Q: The target's only tryptophan sits in a helix at the binding site, among methionines, basic side chains and acidic loops. The protein is proteasome assembly chaperone 3 from the Asgard group, possibly just one domain, and the binder is an antibody Fv.

Target: MDAKNINDFDVETKTGSLRVRVMYLENGLIILLSDSSEFRLGNTAVSIPEGRGRNEPASTTLFSKAMDSTLARTLAERISSWTEKSCILVVSVKDFDRASTMGVMRALKQHLQQE

Starting binder: VH: EVQLVESGGGLIQPGGSLRLSCAASGLSISNKRMSWVRQAPGKGLEWVSVIGKAGRTYYADSVKGRFTISRDNSKNTLYLQMNSLRAEDTAVYYCARYVYNSDSWGQGTLVTVSS VL: DIQMTQSPSSLSASVGDRVTITCQASQDVIIFVNWYQQKPGKAPKLLIYDSDRLQTGVPSRFSGSGSGTDFTFTISSLQPEDIATYYCQQEAKYPKTFGQGTRLEIK

A model of the two together, with the target as the first chain:
């Protein structure tokens, strides 16, 4: 049962396979990352693209004071910049590090910039 | 095969205006990221402007307020309206597209701003 | 604006030599650095994107590496047709600035 606005794929990293779900909304994206067979709630970032009066994307998190949120915010901001859409990114990946983040960035950039 | 062909360059006095065109074939430019990059004689590349997929525009500080990037989807053509031209705007102007980390460049059109 | 500083500005090397060009960003650009080759009178040609990804049709002697602020472009065995000027460009933030270029010549 495939929804027309939901795309799933896997990203291979040095520490294993990550599952990615991209959900397209009329005015934005919801993207889920998981290191397991199930998608779960997790570290969540919300971002908007560059716009009037701002030369850079902007983001925030739903979890206060999480120092680990920097990588999720960075990824969400890149997604919003590439797509020119608002993004909700949910990361449920144990020990999500810079190497895994860069691997996901490459795969999402390729997927989201397909035409 | 993708082709980009610039036109509209020429000799103009300081303070004058020119409109550059970039006719595209082999792809539709609607909802694509399209850029102008310039190169002064004997100098390096300088990013000038981009129009995003949704039509948002961004400019280098050196041209902001004087140059306007636009496109006409019915003619599959990118434009750069250049007003209040200065001697330092003398350059070869390239149009380029950015899709999936691939590139297509025109061969450039020369703009010379001289008394 | 993010400034991209290339080194060296010019160099000479012999056919078969390993050539290395570096690019330093004034801010973290993650992996989003491209490398271009430009021959006289021609438009630039993309060789490397996303720091280390080889563009389709580009010979394997070209490579790139780096993340953050420090990036390296390498030609493993210089060929005569590699005479050109090479540019890095960051694609992380607007404006998408270029380095000043490195002119490569054969000894």
């Amino acid at each position: 049962m495939d929804a027309k606005n939901i795309n799933d794929f896997d990203v291979e990293t040095k520490t294993g396979s990550l599952r990615v779900r991209v959900m397209y909304l009329e005015n934005g994206l919801i993207i889920l990352l998981s290191d397991s067979s199930e998608f779960r709630l997790g570290n969540t970032a919300v971002s908007i693209p560059e716009g009037r009066g701002r030369n850079e994307p902007a983001s925030t998190t739903l979890f206060s004071k999480a120092m680990d949120s920097t990588l999720a915010r960075t990824l969400a901001e890149r997604i919003s910049s590439w797509t020119e859409k608002s993004c909700i990114l949910v990361v449920s990946v144990k020990d999500f590090d810079r190497a895994s983040t860069m691997g996901v960035m490459r795969a999402l950039k390729q997927h989201l910039q397909q035409e | 095969e993708v082709q980009l062909v610039e036109s509209g360059g020429g000799l103009i006095q300081p303070g004058g205006s020119l409109r550059l065109s970039c006719a595209a074939s082999g792809l539709s430019i609607s909802n694509k990221r399209m850029s102008w990059v310039r190169q002064a004689p004997g100098k390096g590349l300088e990013w000038v402007s981009v129009i995003g997929k949704a039509g948002r525009t961004y400019y280098a500080d050196s041209v902001k307020g004087r140059f306007t990037i636009s496109r006409d989807n019915s003619k599959n053509t990118l434009y750069l309206q250049m007003n209040s031209l200065r001697a330092e705007d003398t350059a070869v102007y390239y149009c380029a597209r950015y899709v999936y980390n691939s590139d297509s460049w025109g061969q450039g059109t020369l703009v010379t701003v001289s008394s | 604006d993010i400034q991209m500083t290339q080194s060296p500005s010019s160099l000479s090397a012999s056919v078969g030599d390993r050539v290395t060009i570096t690019c330093q960003a004034s801010q973290d650009v993650i992996i989003f650095v491209n490398w271009y080759q430009q021959k006289p009178g021609k438009a630039p040609k993309l060789l490397i994107y996303d720091s280390d990804r080889l563009q389709t049709g580009v010979p394997s002697r070209f490579s790139g590496s780096g993340s953050g602020t420090d990036f390296t472009f390498t030609i493993s065995s210089l060929q005569p047709e590699d005479i050109a000027t090479y540019y890095c460009q960051q694609e992380a933030k607007y404006p998408k600035t270029f380095g000043q270029g490195t002119r490569l010549e054969i000894k």

How should I read what follows?

A: All structures and binding outcomes here are computed; none is measured. Binder residues carry HC or LC, for heavy or light chain, and are numbered sequentially along each. Unprefixed residues are the target's. Each variant is compared with the template, the best design so far.

Q: HC Arg33 in CDR-H1 only grazes Gln113. What does HC Arg33→Gly do?

A: The variant ranks worse and is dropped. Glycine has no steady contact, but so small a loss hardly explains the result. The arginine may help support the loop.

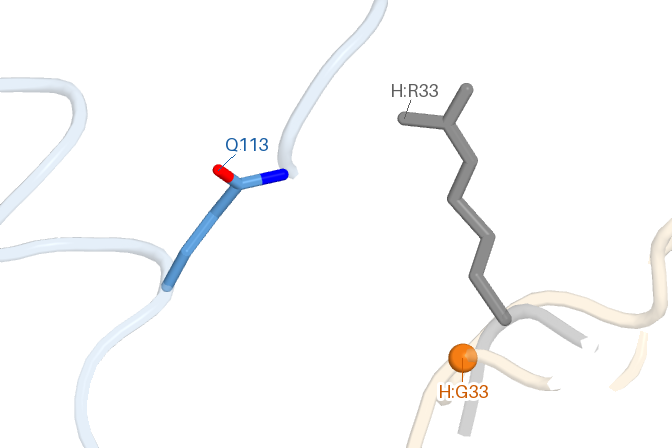
HC Arg33→Gly near Gln113, with the old side chain gray, the new one orange and target residues blue. Only one of the repeated predictions is pictured each time, with dashes for its possible hydrogen bonds; the discussion ignores those that don't recur across predictions.

Q: What about HC Gly52→Pro with LC Phe32→Gln? The CDR-H2 glycine brushes Glu84, and the CDR-L1 phenylalanine rests on Trp82, Met105 and Lys109.

A: Predicted binding is far weaker. Proline packs on Glu84, while glutamine hydrogen-bonds to Arg78 and keeps Met105 but leaves Trp82 and Lys109. Either a constrained backbone or a polar group on a greasy surface could be responsible.

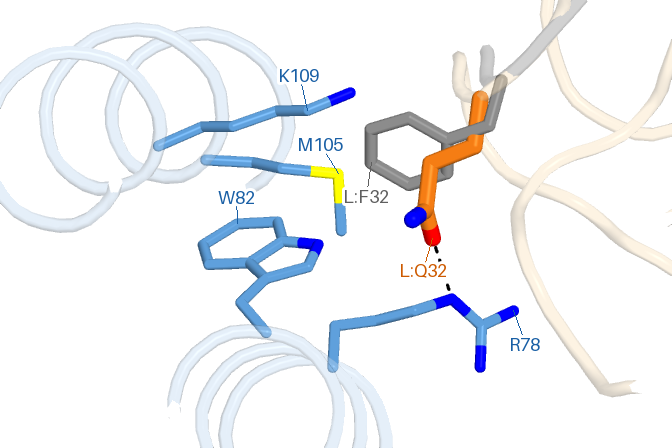
LC Phe32→Gln with Arg78, Trp82, Met105 and Lys109.

Q: HC Ala54 in CDR-H2 hydrogen-bonds to Glu84 through its backbone. How does HC Ala54→Thr fare?

A: It ranks better and becomes the template. Threonine keeps the backbone bond and adds one from its hydroxyl to Glu84, which probably secures the loop there.

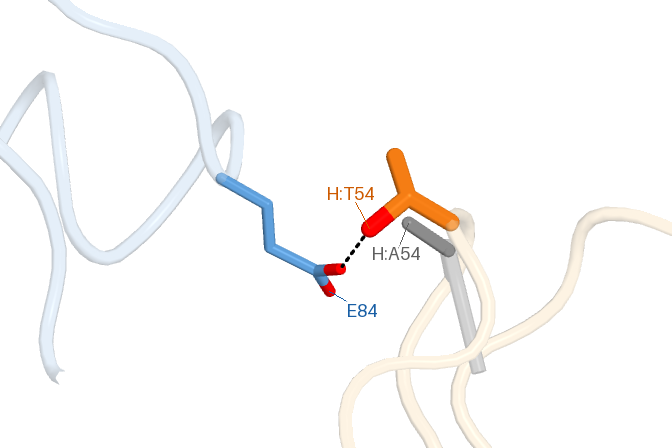
HC Ala54→Thr beside Glu84.

Q: HC Lys53 also makes a backbone bond to Glu84, and LC Tyr94 in CDR-L3 lies against Glu50. What follows from HC Lys53→Ser with LC Tyr94→Ser?

A: Weaker predicted binding, so both are discarded. HC Ser53 only skims Trp82 and Glu84, and LC Ser94 has no lasting contact. Serine seems too short, though the blame cannot be divided between the positions.

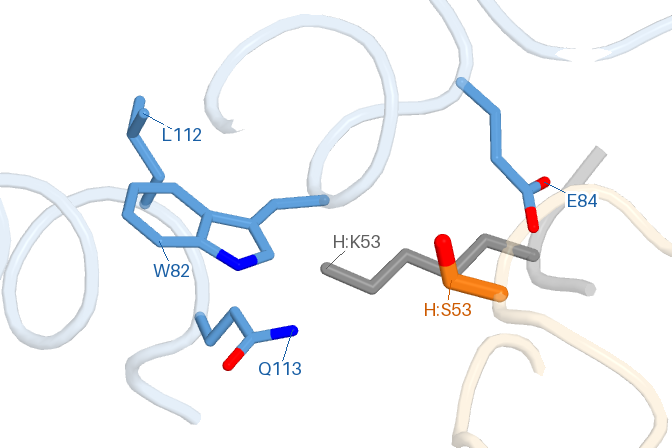
HC Lys53→Ser with Trp82, Glu84, Leu112 and Gln113.

Q: In this template, LC Ile31 in CDR-L1 touches Arg106. And LC Ile31→Phe?

A: Predicted binding is stronger, and the mutation is kept. The ring reaches Met102 and Met105 as well as Arg106. Flexible methionines mould well around aromatic rings, so fuller coverage of this helix is the likely gain.

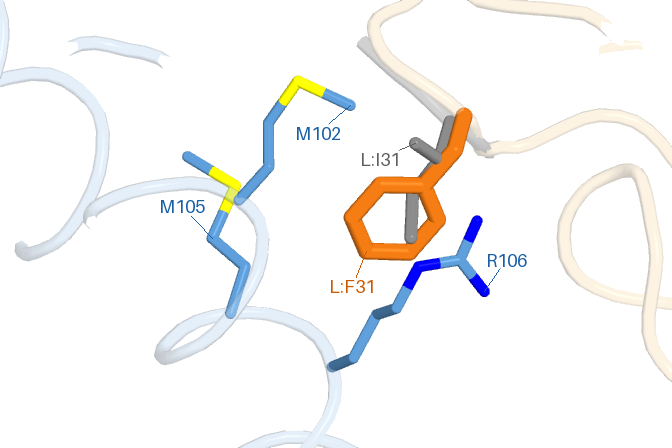
LC Ile31→Phe with Met102, Met105 and Arg106.

Q: Next door, LC Phe32 now contacts Arg78, Trp82, Met105 and Lys109. What happens with LC Phe32→Leu?

A: This ranks better and joins the template. Leucine itself retains only Lys109, but LC Ile30 regains Arg78 and LC Ser51 hydrogen-bonds to Arg106. A smaller side chain may let its neighbours settle more comfortably.

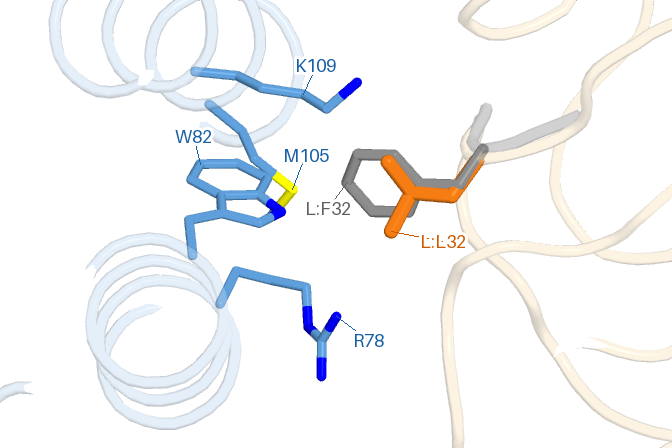
LC Phe32→Leu with Arg78, Trp82, Met105 and Lys109.

Q: With that leucine resting on Lys109, how does LC Leu32→Tyr compare?

A: It ranks far worse, and leucine stays. Tyrosine reaches Trp82 as well as Lys109, yet the bonds from HC Lys53 to the Trp82 backbone and from LC Ser51 to Arg106 disappear. The bulky ring and its hydroxyl probably disturb the surrounding fit.

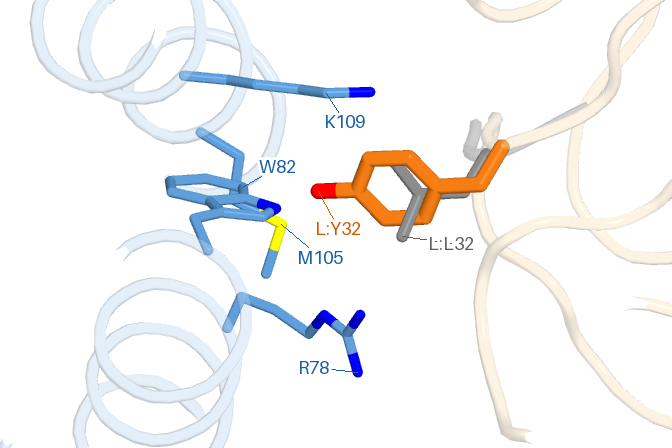
LC Leu32→Tyr with Arg78, Trp82, Met105 and Lys109.

Q: HC Arg56 in CDR-H2 hydrogen-bonds to the backbone of Glu50. What is the effect of HC Arg56→Ser?

A: The ranking is about the same, so the template stands. Serine loses touch with the target, but HC Arg33 picks up a salt bridge to Glu84 and a bond to the Ser81 backbone, perhaps compensating.

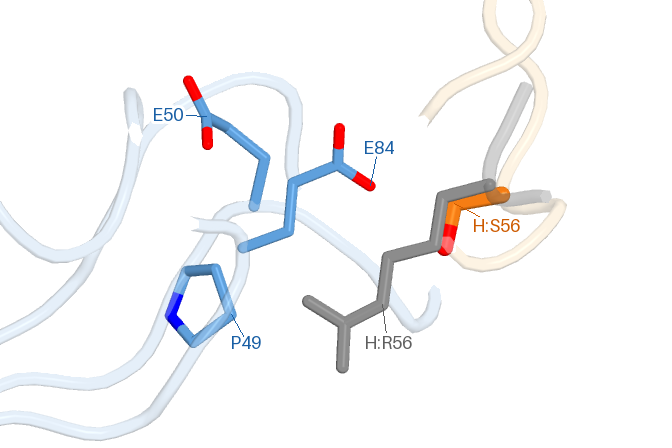
HC Arg56→Ser with Pro49, Glu50 and Glu84.

Q: HC Tyr100 in CDR-H3 lies across Lys109, Gln110 and Gln113. What about HC Tyr100→Asn?

A: Predicted binding hardly changes, and tyrosine remains. Asparagine touches only Gln113, suggesting that the wider packing at this polar end of the helix contributes little.

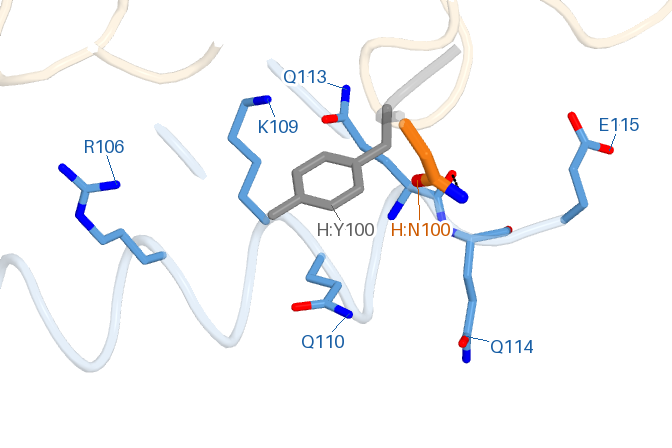
HC Tyr100→Asn with Arg106, Lys109, Gln110, Gln113, Gln114 and Glu115.

Q: And HC Tyr100→Phe, starting from those same contacts?

A: It ranks level with the template and is not adopted. The ring holds Gln110 and Gln113 but loses Lys109, so the hydroxyl appears dispensable.

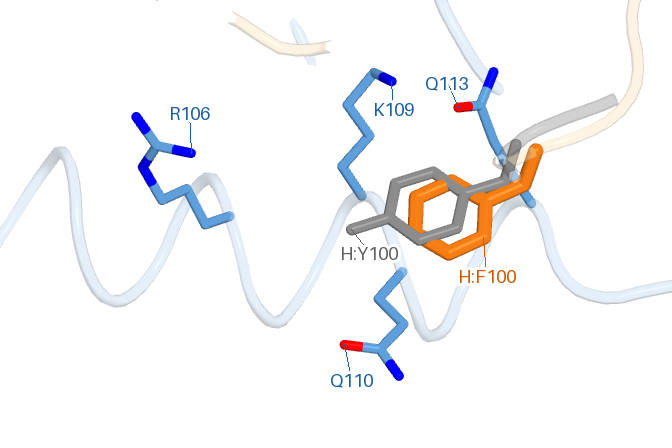
HC Tyr100→Phe with Arg106, Lys109, Gln110 and Gln113.

Q: LC Lys93 in CDR-L3 packs against Glu56 and forms a salt bridge with it. How does LC Lys93→Arg do?

A: About equally, leaving lysine in place. Arginine reproduces both interactions, so either long, positive side chain seems to serve.

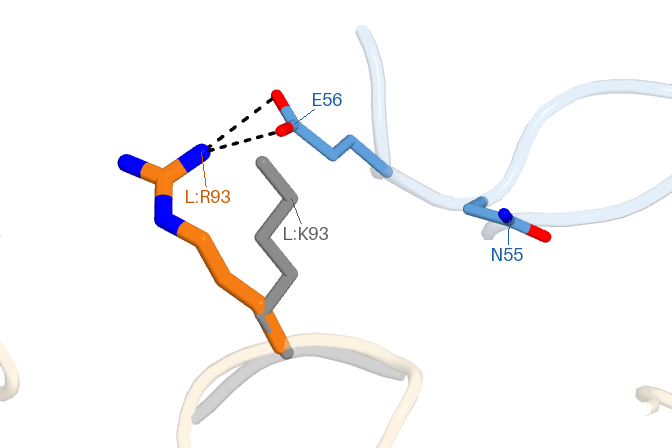
LC Lys93→Arg with Asn55 and Glu56.

Q: HC Tyr58 in CDR-H2 rests on Glu50 and bonds to its backbone, while LC Ile30 in CDR-L1 touches Arg78 and Met105. What comes of HC Tyr58→Phe with LC Ile30→Leu?

A: The pair ranks better, and both enter the template. Phenylalanine gives up the hydrogen bond but covers Glu50 and Gly51. Leucine extends its packing to Thr74 and Met102, and HC Arg56 gains a salt bridge and a hydrogen bond to Glu84. Closer shape matching is plausible, but neither mutation can be credited alone.

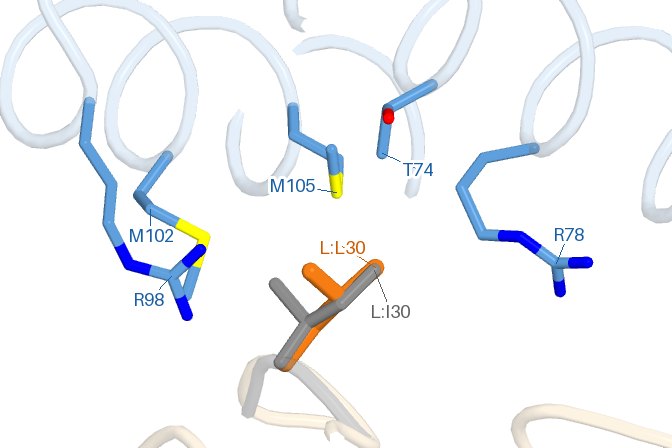
LC Ile30→Leu with Thr74, Arg78, Arg98, Met102 and Met105.

Q: LC Asp52 in CDR-L2 forms a salt bridge with Arg106. What does LC Asp52→Leu change?

A: The ranking barely moves, and aspartate is retained. Leucine leans on Arg106, so nonpolar contact with the arginine may offset the lost charge pair.

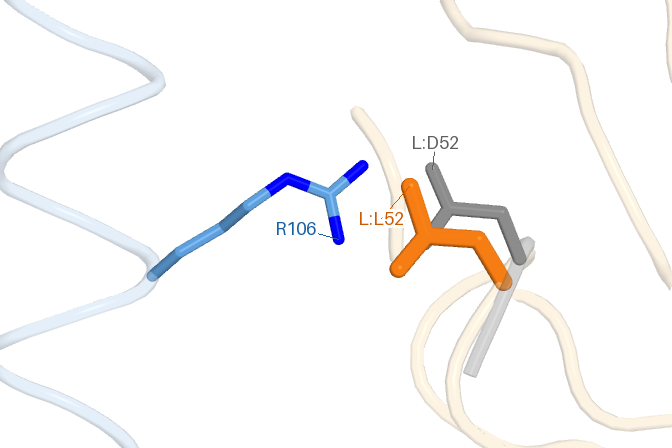
LC Asp52→Leu beside Arg106.

Q: HC Thr54 packs on Glu84 and bonds to it through both backbone and hydroxyl. What about HC Thr54→Leu?

A: Predicted binding is similar, so threonine stays. Leucine keeps the backbone bond and packs on Glu84 and Lys85, while HC Arg56 loses its salt bridge. Extra packing apparently can stand in for the hydroxyl.

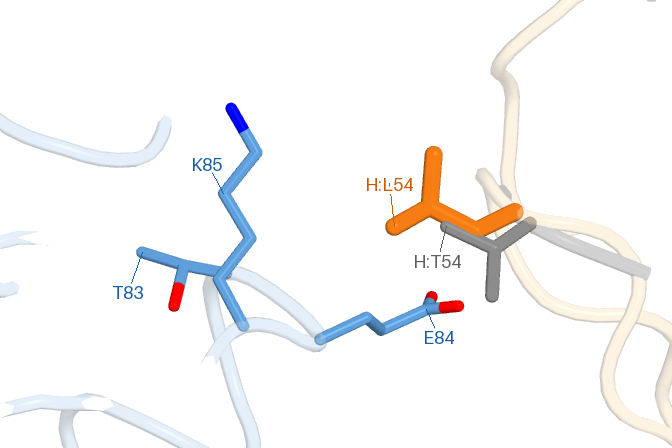
HC Thr54→Leu with Thr83, Glu84 and Lys85.

Q: HC Tyr100 still covers Lys109, Gln110 and Gln113, and LC Leu30 spans Thr74, Arg78, Met102 and Met105. How does HC Tyr100→Asp with LC Leu30→Val fare?

A: It ranks worse and is set aside. Aspartate only brushes Gln113 and Glu115, and valine keeps just the methionines. The earlier tolerance at HC position 100 points toward the shorter valine, but an acid near Glu115 could also be costly.

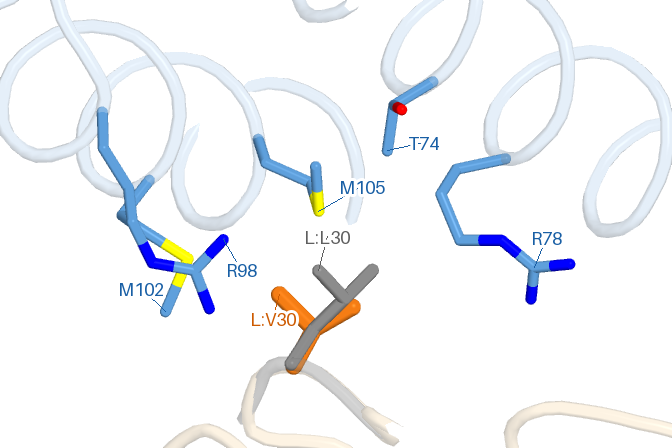
LC Leu30→Val with Thr74, Arg78, Arg98, Met102 and Met105.

Q: HC Gly52 sits in faint contact with Glu84. What happens with HC Gly52→Asp?

A: There is no real change in rank, and glycine remains. Aspartate packs against Glu84 despite their like charges, and HC Arg56 loses its bond to that residue's backbone. Added contact may balance these costs.

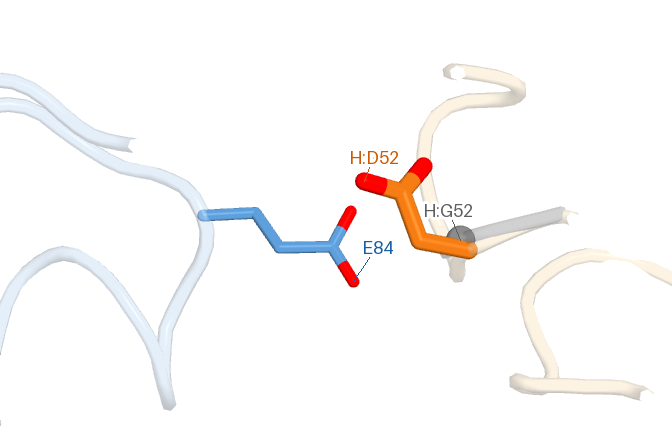
HC Gly52→Asp beside Glu84.

Q: HC Arg56 bonds to the backbones of Glu50 and Glu84 and pairs with the Glu84 charge. LC Tyr94 rests on Glu50 and Asn55. What about HC Arg56→Gly with LC Tyr94→Pro?

A: Predicted binding is weaker, so neither is kept. Glycine makes no steady contact and proline barely reaches the target loop, although HC Arg33 again pairs with Glu84. Losing the ring may matter more, since serine was tolerated at HC position 56, but that was in an earlier template.

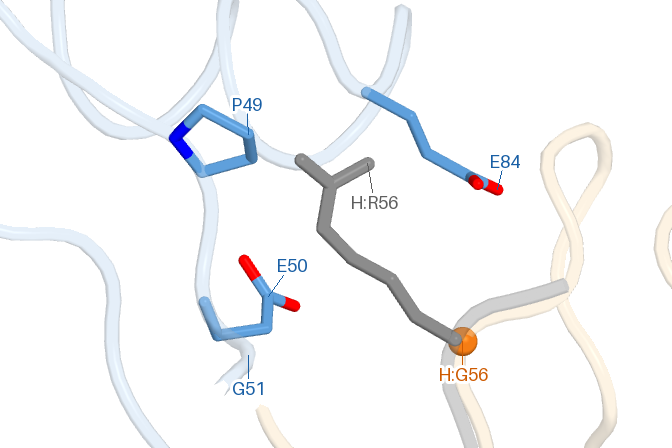
HC Arg56→Gly with Pro49, Glu50, Gly51 and Glu84.

Q: And LC Tyr94→Phe alone, where the tyrosine meets Glu50 and Asn55?

A: The two rank alike, and the template is unchanged. Phenylalanine preserves both contacts, suggesting that the ring does the work without the hydroxyl.

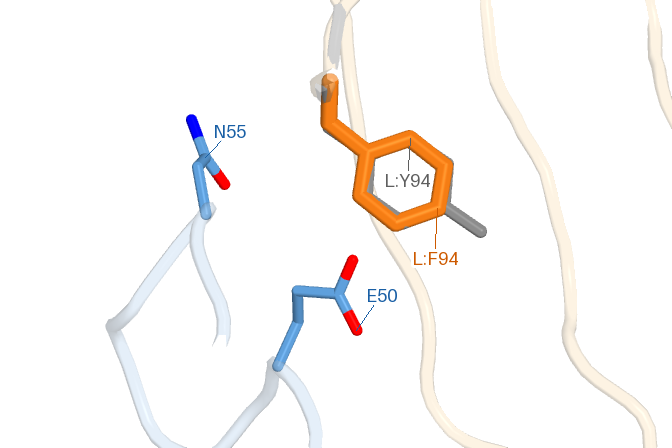
LC Tyr94→Phe with Glu50 and Asn55.

Q: Which design is best overall?

A: The one carrying HC Ala54→Thr, HC Tyr58→Phe, LC Ile30→Leu, LC Ile31→Phe and LC Phe32→Leu. It ranks far better than the start, and its interface is predicted with confidence.

Final binder: VH: EVQLVESGGGLIQPGGSLRLSCAASGLSISNKRMSWVRQAPGKGLEWVSVIGKTGRTFYADSVKGRFTISRDNSKNTLYLQMNSLRAEDTAVYYCARYVYNSDSWGQGTLVTVSS VL: DIQMTQSPSSLSASVGDRVTITCQASQDVLFLVNWYQQKPGKAPKLLIYDSDRLQTGVPSRFSGSGSGTDFTFTISSLQPEDIATYYCQQEAKYPKTFGQGTRLEIK

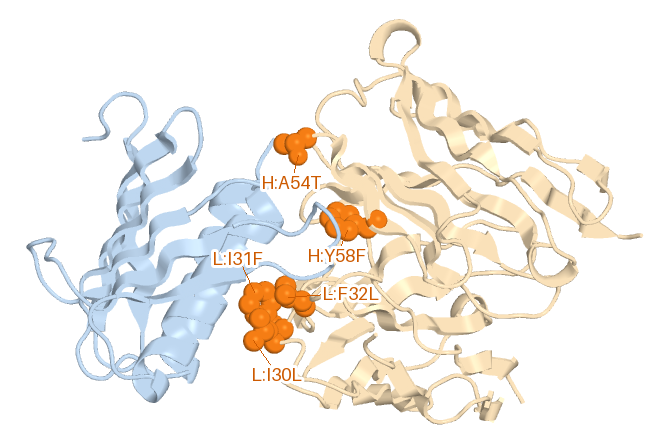
The final complex, with the target pale blue, the binder pale orange and side chains that differ from the start as orange spheres.

Q: So what does this target want from a binder?

A: The predictions favor a fitted nonpolar CDR-L1 against the helices: leucine at LC 30, phenylalanine at LC 31 over Met102 and Met105, and a compact leucine at LC 32. They disfavor tyrosine at LC 32, even though it reaches Trp82.

At Glu84, they favor backbone bonds from HC 53 and 54, with threonine or leucine at 54. The Glu50 loop suits aromatic rings at HC 58 and LC 94, which need no hydroxyl. Around the edge, LC Asp28 pairs with Arg98, LC Asp50 with Lys109 and HC Lys32 with Glu115, though none of these is varied. Lysine or arginine serves at LC 93, and LC 52 and HC 100 allow some freedom.

Avoid glycine at HC 33. Be wary too of proline at HC 52, glutamine at LC 32, aspartate at HC 100 and short side chains at HC 53, LC 30 or LC 94, although these rank worse only as parts of paired mutations.